The target is a DUF302 domain-containing protein from Nitratidesulfovibrio, and the binder is an 87-residue minibinder.

Target sequence: MIEARSGGVVCVTCQGTVPEVWERLLRTLDDMSVPVFCTVDHAANAERAGLRMPATRVVTFGNPAVGTLLMLEAASIAMDLPLRMLVREAEGVTVLSYARPEALAARHGIDPSFPPVEKVSTFMAGLAESVRTGR

Starting binder sequence: HHHHHFSGLTREEYNRLLSAAVDLLFALQREEELDLDSYSPDERAVLIKLAQYFYGDKEELKKVTGGNFAEALRIALEEYAKEKAAQ

Co-folded model of the target and the binder:
Amino acid sequence: MIEARSGGVVCVTCQGTVPEVWERLLRTLDDMSVPVFCTVDHAANAERAGLRMPATRVVTFGNPAVGTLLMLEAASIAMDLPLRMLVREAEGVTVLSYARPEALAARHGIDPSFPPVEKVSTFMAGLAESVRTGR
Amino acid sequence: HHHHHFSGLTREEYNRLLSAAVDLLFALQREEELDLDSYSPDERAVLIKLAQYFYGDKEELKKVTGGNFAEALRIALEEYAKEKAAQ
């Protein structure tokens, strides 16, 4: 089931466990030749601090040329780039989330109909759908 | 906006040409061909200028970076705007 939340975050429920969906996300980005910059395992970080939380992983990735076009349109959007996806456990299911590119753009005064924003929005939705189903 | 808009192009023209340019950017990153015949003549003119920048006379695809794509796009749009103004 695909759900969008108001307030600029898209959440979709995915088939599979967090590790399975996570590996699928990374494989899909690699297949698309999209550079991955870093990953964060928040649950592992919590454990280092003596705390527990559900599985929660973030990957940052980006198309540097598209990112440059966005930053040339509004330099401050650099604080919200590169793009990110979150994979986490929520009540027995795996949820994938990302910030809606239109909302990120609007935060920095970029018209959501600016073509790089529209292209990134389509890209993120397609990536999420591919990862959601495992196909 | 914080970014300069090109003189000689309306915002609508700039956005339409930029949309086509981003299609080419994705194709270059994925090392895929873009079907130029599916674009309008003015979109195609800009796309050809961009392709010439990245393939050049050597017929070797240059590494596409954020910096060089932005530069190539600026050059292509400047040339297109000058040609349009000369008509």

The target site combines helical residues, Pro64 to Leu72 together with Pro115, Pro116 and Lys119, with loop residues Asn63, Asp111, Ser113 and Phe114. Much of it is nonpolar, but Lys119 and Asp111 add opposite charges near its edges. Helix 1 of the starting binder supplied most of the contacts. Its Leu18 lay against Phe114, Pro115 and Pro116, its Phe26 against Val66 and Lys119, and its Asp23 formed a salt bridge with Lys119. Binder helix 3 added Phe69, which touched target Ala65 and Leu69.

The structures are models, and each verdict on binding is likewise computed, from how a structure prediction model scored the interface; nothing here was measured. Whether any of these designs binds in reality is unknown. Each variant was compared with the template, meaning the best-ranked design up to that point.

### Variant 1: p.Leu73Lys

Once p.Leu73Lys was introduced into binder helix 3, the interaction between the binder and the target was predicted to weaken. The template was kept. Leu73 had made only a light contact with target Leu69, and the model could not place Lys73 reliably. A likely reason is that a charged side chain is a poor match for a nonpolar leucine.

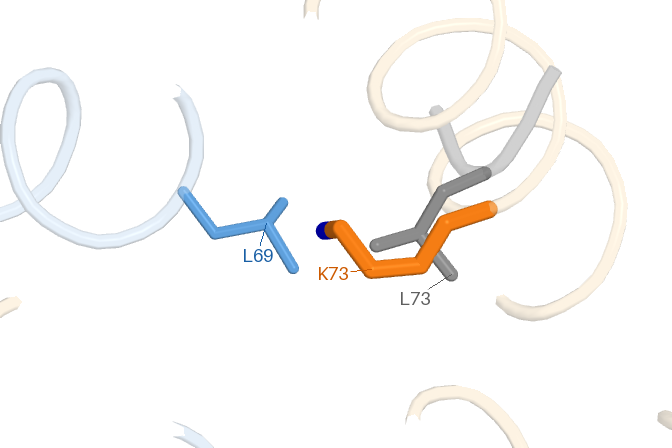
Close-up of p.Leu73Lys beside target Leu69, with the old side chain in gray, the new one in orange and the target residue in blue. Throughout, dashed lines are the polar contacts of just the one model drawn; the text follows the consensus of the predictions, so the two can differ.

### Variant 2: p.Ser19Tyr

When p.Ser19Tyr was modeled in binder helix 1, the complex with the target was predicted to be destabilized. The template did not change. Ser19 had rested against target Pro115, whereas Tyr19 had no dependable position in the model. Tyrosine is far larger than serine, so there may have been too little room for it here.

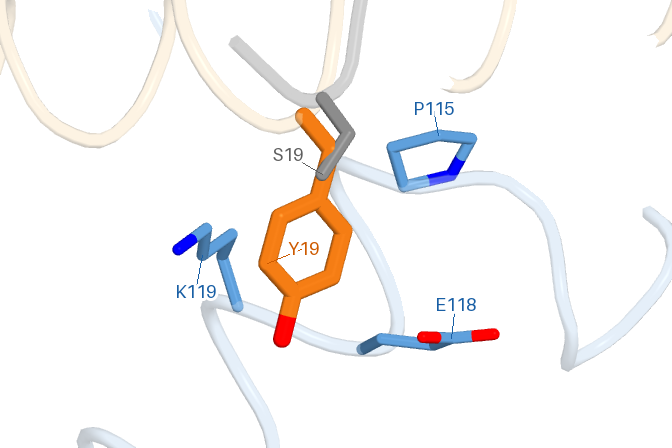
Close-up of p.Ser19Tyr with target residues Pro115, Glu118 and Lys119.

### Variant 3: p.Gly66Ala

The comment attached to p.Gly66Ala, in binder helix 3, was that it seemed not to matter for predicted binding. The edit was not carried forward. Gly66 had lightly touched target Pro64, Ala65 and Thr68; Ala66 made firmer contact with Pro64 and Ala65. Meanwhile, binder Leu25 lost its contact with target Val66. The gain and the loss may have offset each other.

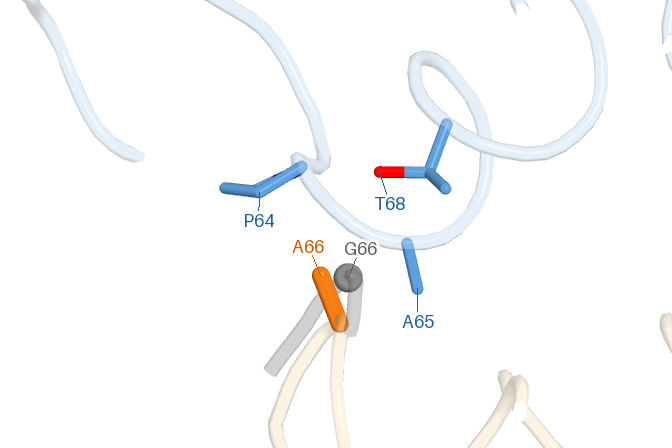
Close-up of p.Gly66Ala with target residues Pro64, Ala65 and Thr68.

### Variant 4: p.Asn15Tyr

In the prediction, p.Asn15Tyr, in binder helix 1, appeared to improve binding to the target, and the variant became the new template. Asn15 had touched only target Pro115. Tyr15 reached Ser113, Phe114 and Pro115, plausibly because a large aromatic side chain suits a surface containing phenylalanine and proline. Elsewhere, binder Arg11 exchanged its salt bridge with target Glu73 for one with Asp111, and binder Phe69 lost its contact with Ala65.

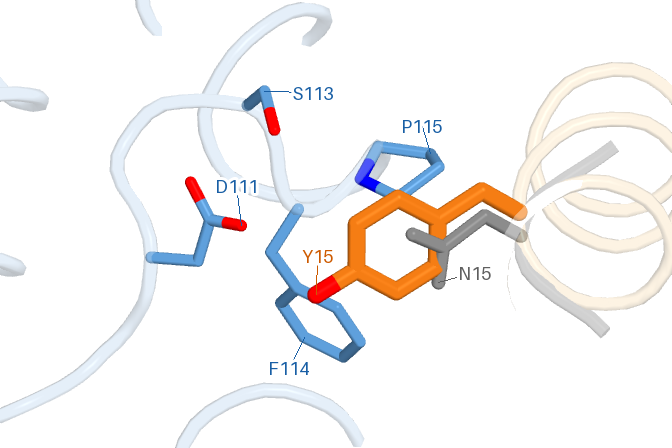
Close-up of p.Asn15Tyr with target residues Asp111, Ser113, Phe114 and Pro115.

### Variant 5: p.Leu18Ile + p.Phe26Arg

Following p.Leu18Ile + p.Phe26Arg, both in binder helix 1, the target was predicted to be bound far worse than by the running best. The template stayed in place. Leu18 had covered target Phe114, Pro115 and Pro116, and Phe26 had covered Val66 and Lys119. Neither replacement could be positioned with confidence. Arg26 would have brought positive charge towards the positively charged Lys119, a probable handicap, but the pair does not show how much each edit contributed.

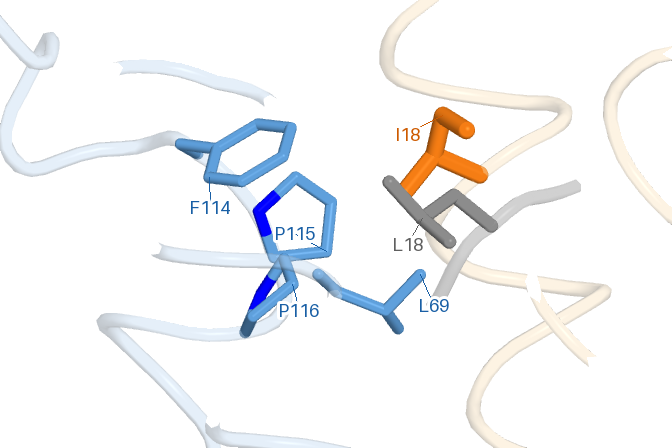
Close-up of p.Leu18Ile with target residues Leu69, Phe114, Pro115 and Pro116.

### Variant 6: p.Val22Met + p.Ala70Val

Introduced into the binder, p.Val22Met + p.Ala70Val gave a predicted affinity that was improved, and both edits entered the template. In helix 1, Val22 had touched only target Lys119; Met22 also met Val66, Leu69, Pro115 and Pro116. In helix 3, Ala70 had brushed Leu72, while Val70 settled against Thr68 and Leu69. Both new side chains are larger and nonpolar, which probably suited this surface. Their separate effects remain unknown.

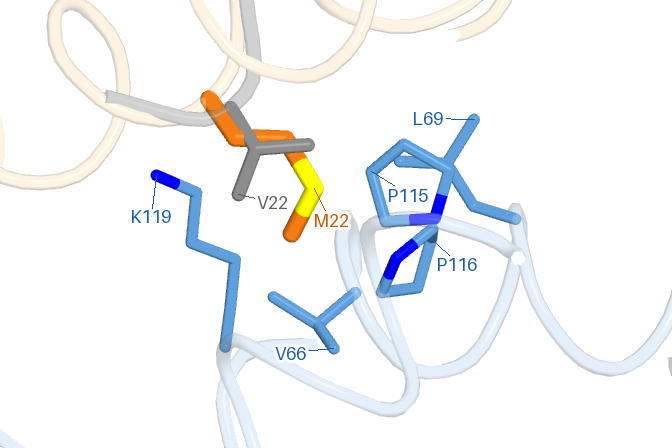
Close-up of p.Val22Met with target residues Val66, Leu69, Pro115, Pro116 and Lys119.

### Variant 7: p.Arg11Pro + p.Gln29Lys

Once p.Arg11Pro + p.Gln29Lys was introduced into binder helix 1, the interaction with the target was predicted to weaken greatly. The template was retained. Arg11 had held a salt bridge with target Asp111, and Pro11 made no lasting contact. Gln29 had hydrogen-bonded to Asn63 and to the backbone of Ser33; Lys29 only grazed those residues. The loss of these polar contacts may explain the decline, though the two edits cannot be separated.

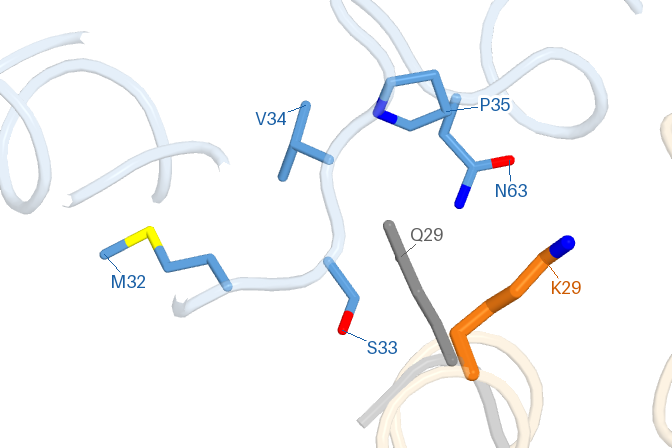
Close-up of p.Gln29Lys with target residues Met32, Ser33, Val34, Pro35 and Asn63.

### Variant 8: p.Asp23Glu + p.Leu25Asp

When p.Asp23Glu + p.Leu25Asp was modeled in binder helix 1, the complex with the target was predicted to be severely destabilized. The template remained as before. Asp23 had paired with target Lys119, and Leu25 had rested on Ala65. Neither new side chain took up a trustworthy position. The first edit kept the negative charge, while the second put a charge beside nonpolar Ala65. That mismatch is a plausible contributor, but the edits were not tested apart.

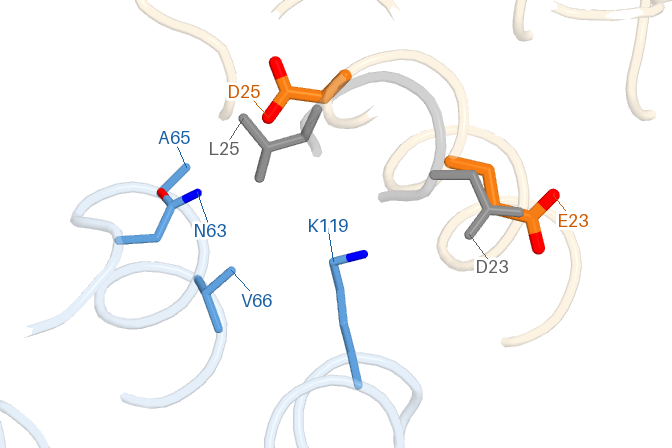
Close-up of p.Asp23Glu and p.Leu25Asp with target residues Asn63, Ala65, Val66 and Lys119.

### Variant 9: p.Gly66Ala

The edit p.Gly66Ala was made again, now alongside Tyr15, Met22 and Val70. This time the comment attached to it was that it seemed to help predicted binding, and it joined the template. Ala66 again made closer contact with target Pro64 and Ala65 than Gly66 had. Binder Gln29 lost its contacts with Ser33, and binder Phe69 lost Ala65. The contacts at position 66 matched those seen earlier, so they do not explain the different verdict; the altered surroundings may have mattered.

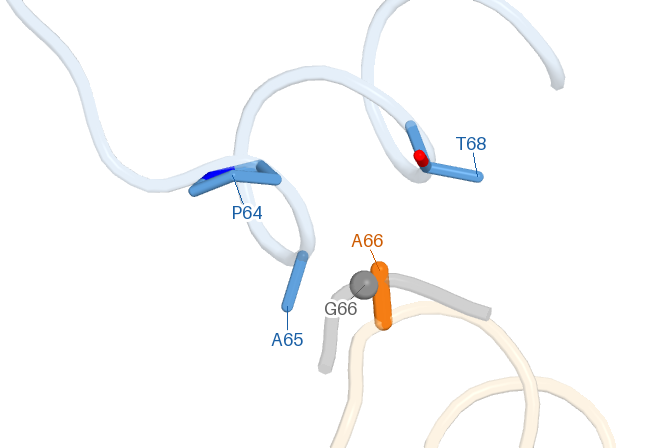
Close-up of p.Gly66Ala in the updated binder, with target residues Pro64, Ala65 and Thr68.

### Variant 10: p.Tyr15Gln

In the prediction, p.Tyr15Gln, in binder helix 1, appeared to impair binding to the target. The template was unchanged. Tyr15 had touched target Asp111, Ser113, Phe114 and Pro115, and Gln15 kept only Pro115. The smaller side chain, lacking an aromatic ring, probably covered too little of this surface.

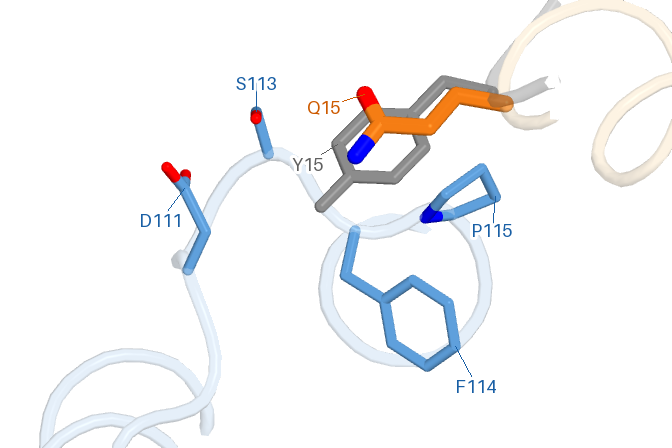
Close-up of p.Tyr15Gln with target residues Asp111, Ser113, Phe114 and Pro115.

### Variant 11: p.Tyr15Arg

Following p.Tyr15Arg, the target was predicted to be bound worse than by the running best, so Tyr15 stayed in the template. Arg15 touched target Asp111 and Pro115 and formed a salt bridge with Asp111, but contact with Ser113 and Phe114 was gone. The added charge pairing apparently did not make up for the lost aromatic side chain.

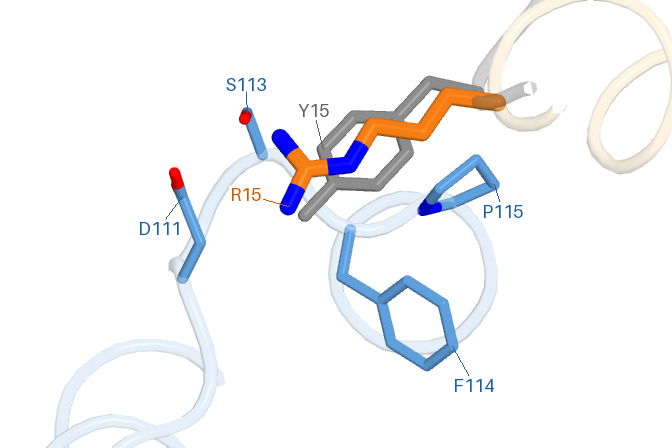
Close-up of p.Tyr15Arg with target residues Asp111, Ser113, Phe114 and Pro115.

### Variant 12: p.Ser19Ala + p.Ala66Asp

Introduced into the binder, p.Ser19Ala + p.Ala66Asp gave a predicted affinity that was compromised. Neither edit was kept. Ala19 still touched target Pro115 but lost the hydrogen bond that Ser19 had made to Lys119. In helix 3, Asp66 lost the contacts of Ala66 with Pro64 and Ala65. Binder Phe69 and Val70 gained contacts nearby, without rescuing the score. A charged side chain probably suits that nonpolar patch poorly, but the shares of the two edits are unresolved.

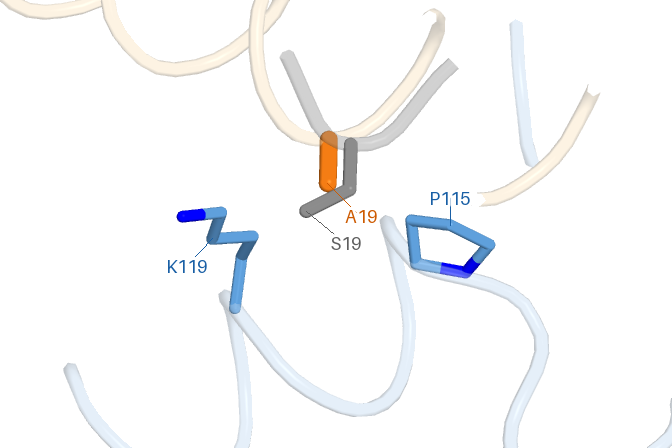
Close-up of p.Ser19Ala with target residues Pro115 and Lys119.

### Variant 13: p.Phe26Gln

Once p.Phe26Gln was introduced into binder helix 1, the interaction with the target was predicted to weaken greatly. Phe26 stayed in the template. It had lain against target Val66 and Lys119, whereas Gln26 made no stable contact. Binder Ser19 also lost its hydrogen bond to Lys119. The likely cause is the loss of a large, nonpolar aromatic side chain.

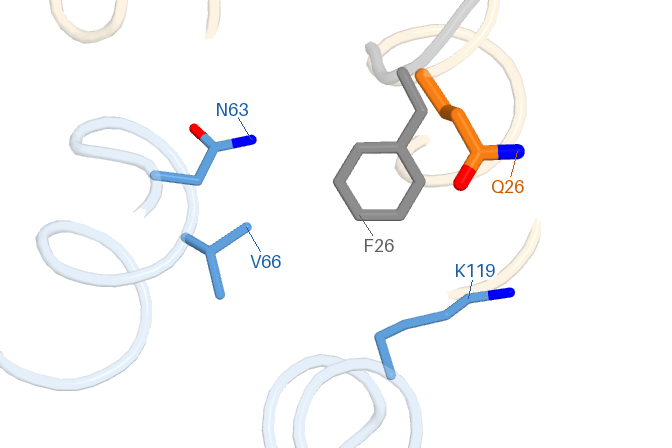
Close-up of p.Phe26Gln with target residues Asn63, Val66 and Lys119.

### Variant 14: p.Phe69Trp

When p.Phe69Trp was modeled in binder helix 3, the complex with the target was predicted to be destabilized. The template was left alone. Phe69 had touched target Leu69 only lightly, and Trp69 made a fuller contact with Ala65. The listed contacts therefore do not account for the poorer ranking.

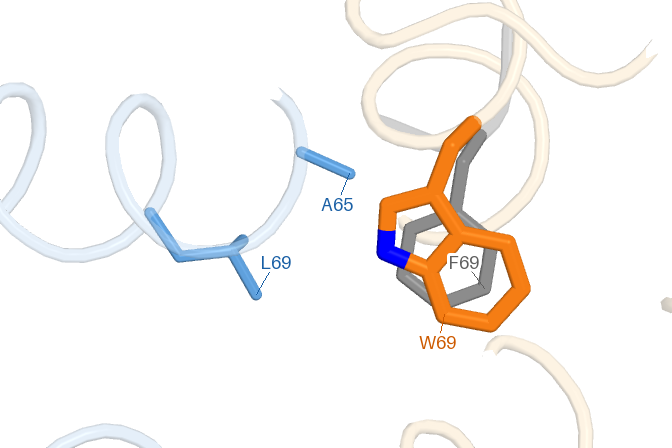
Close-up of p.Phe69Trp with target residues Ala65 and Leu69.

### Variant 15: p.Ser19Asp + p.Phe26Tyr

The comment attached to p.Ser19Asp + p.Phe26Tyr, both in binder helix 1, was that the pair seemed to hurt predicted binding. The template was kept. Asp19 still touched target Pro115 and gained a salt bridge with Lys119, but it also sat near Glu118, which carries the same charge. Tyr26 preserved the contacts of Phe26 with Val66 and Lys119. Repulsion from Glu118 may have contributed, though the effect of either edit alone is unknown.

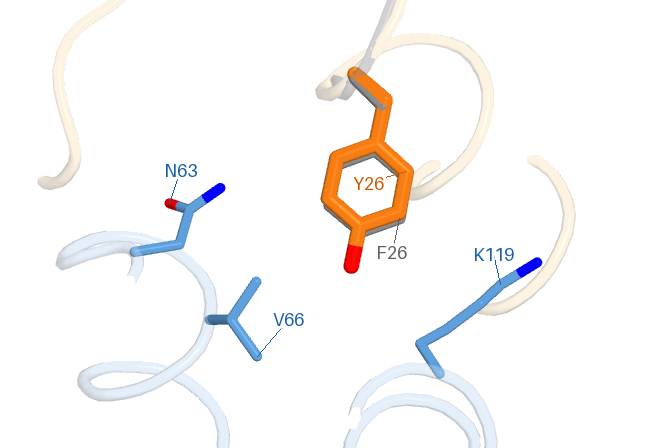
Close-up of p.Phe26Tyr with target residues Asn63, Val66 and Lys119.

### Variant 16: p.Tyr15Leu + p.Met22Val

In the prediction, p.Tyr15Leu + p.Met22Val, in binder helix 1, appeared to impair binding to the target severely. Tyr15 and Met22 remained in the template. Leu15 kept target Phe114 and Pro115 but lost Asp111 and Ser113. Val22 kept only Lys119 from the broad contact surface of Met22. Binder Arg11 also switched its salt bridge from Asp111 back to Glu73. Two smaller side chains probably left more of the site uncovered, in proportions that cannot be assigned.

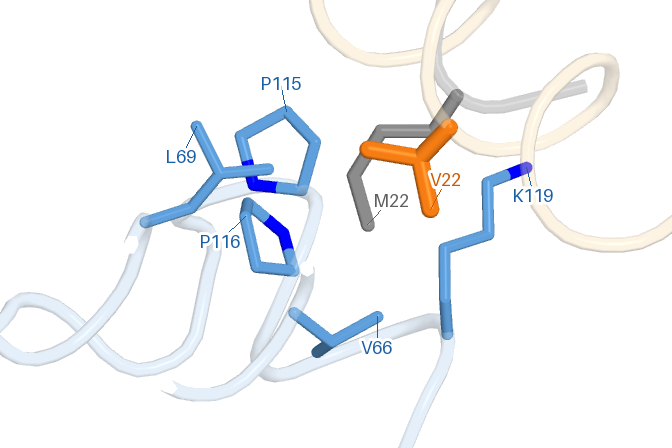
Close-up of p.Met22Val with target residues Val66, Leu69, Pro115, Pro116 and Lys119.

### Variant 17: p.Tyr15Thr + p.Phe26His

Following p.Tyr15Thr + p.Phe26His, again in binder helix 1, the target was predicted to be bound far worse than by the running best. The template stood. Tyr15 had covered target Asp111, Ser113, Phe114 and Pro115, and Phe26 had covered Val66 and Lys119; neither replacement had a reliable placement. Exchanging two large aromatic side chains for smaller, more polar ones is a reasonable explanation, but only for the pair.

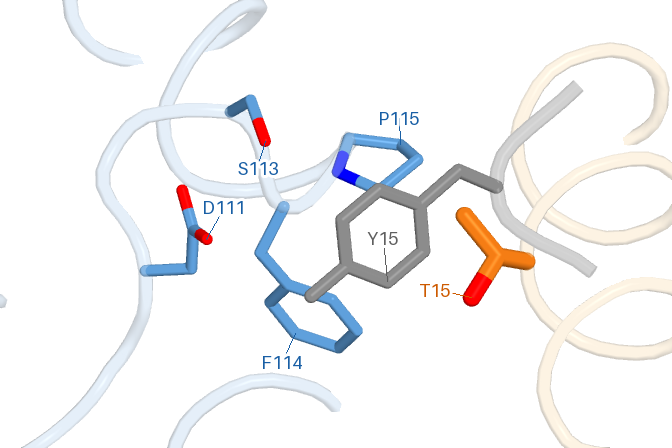
Close-up of p.Tyr15Thr with target residues Asp111, Ser113, Phe114 and Pro115.

### The overall best design

The best-ranked design was the template established by the second p.Gly66Ala variant. It combined p.Asn15Tyr, p.Val22Met, p.Gly66Ala and p.Ala70Val, and its predicted binding was far better than that of the starting binder.

Final binder sequence: HHHHHFSGLTREEYYRLLSAAMDLLFALQREEELDLDSYSPDERAVLIKLAQYFYGDKEELKKVTAGNFVEALRIALEEYAKEKAAQ

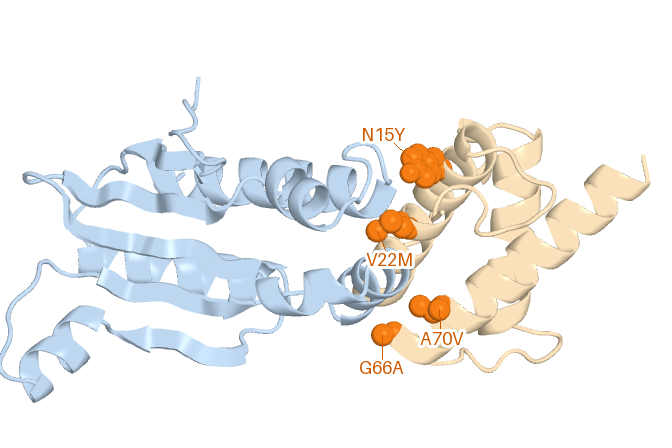
The whole final complex, with the target in pale blue, the binder in pale orange, and the side chains that differ from the start as orange spheres.

### What this site asks of a binder

The predictions favor a binder helix that covers the nonpolar surface and places its charges selectively. At position 15, they favor tyrosine against target Ser113, Phe114 and Pro115: asparagine, glutamine and arginine each ranked lower in direct comparisons. Leucine and threonine also fared poorly there, but only in paired edits.

Position 26 favors phenylalanine against Val66 and Lys119. Glutamine alone was strongly unfavorable; arginine, histidine and tyrosine appeared only in losing pairs. Methionine at 22 offers broad nonpolar contact, though its benefit was never isolated from changes elsewhere. Leu18 and Leu25 also serve the nonpolar surface, with similar uncertainty about their individual weight.

At position 19, a small side chain seems preferable to tyrosine. Serine can also hydrogen-bond to Lys119, but the alanine and aspartate results were confounded by second edits. Arg11 facing Asp111, Asp23 facing Lys119 and Gln29 facing Asn63 form a plausible polar frame, again without single-edit proof.

On helix 3, alanine at 66 was neutral in one setting and favorable in another, so its value depends on context. Valine at 70 arrived with Met22 and cannot claim separate credit. Lysine at 73 and tryptophan at 69 were unfavorable, the latter despite added contact. The predictions therefore advise against placing charge on the nonpolar patches, shrinking the aromatic side chains at 15 and 26, or assuming that one more contact or salt bridge must improve binding.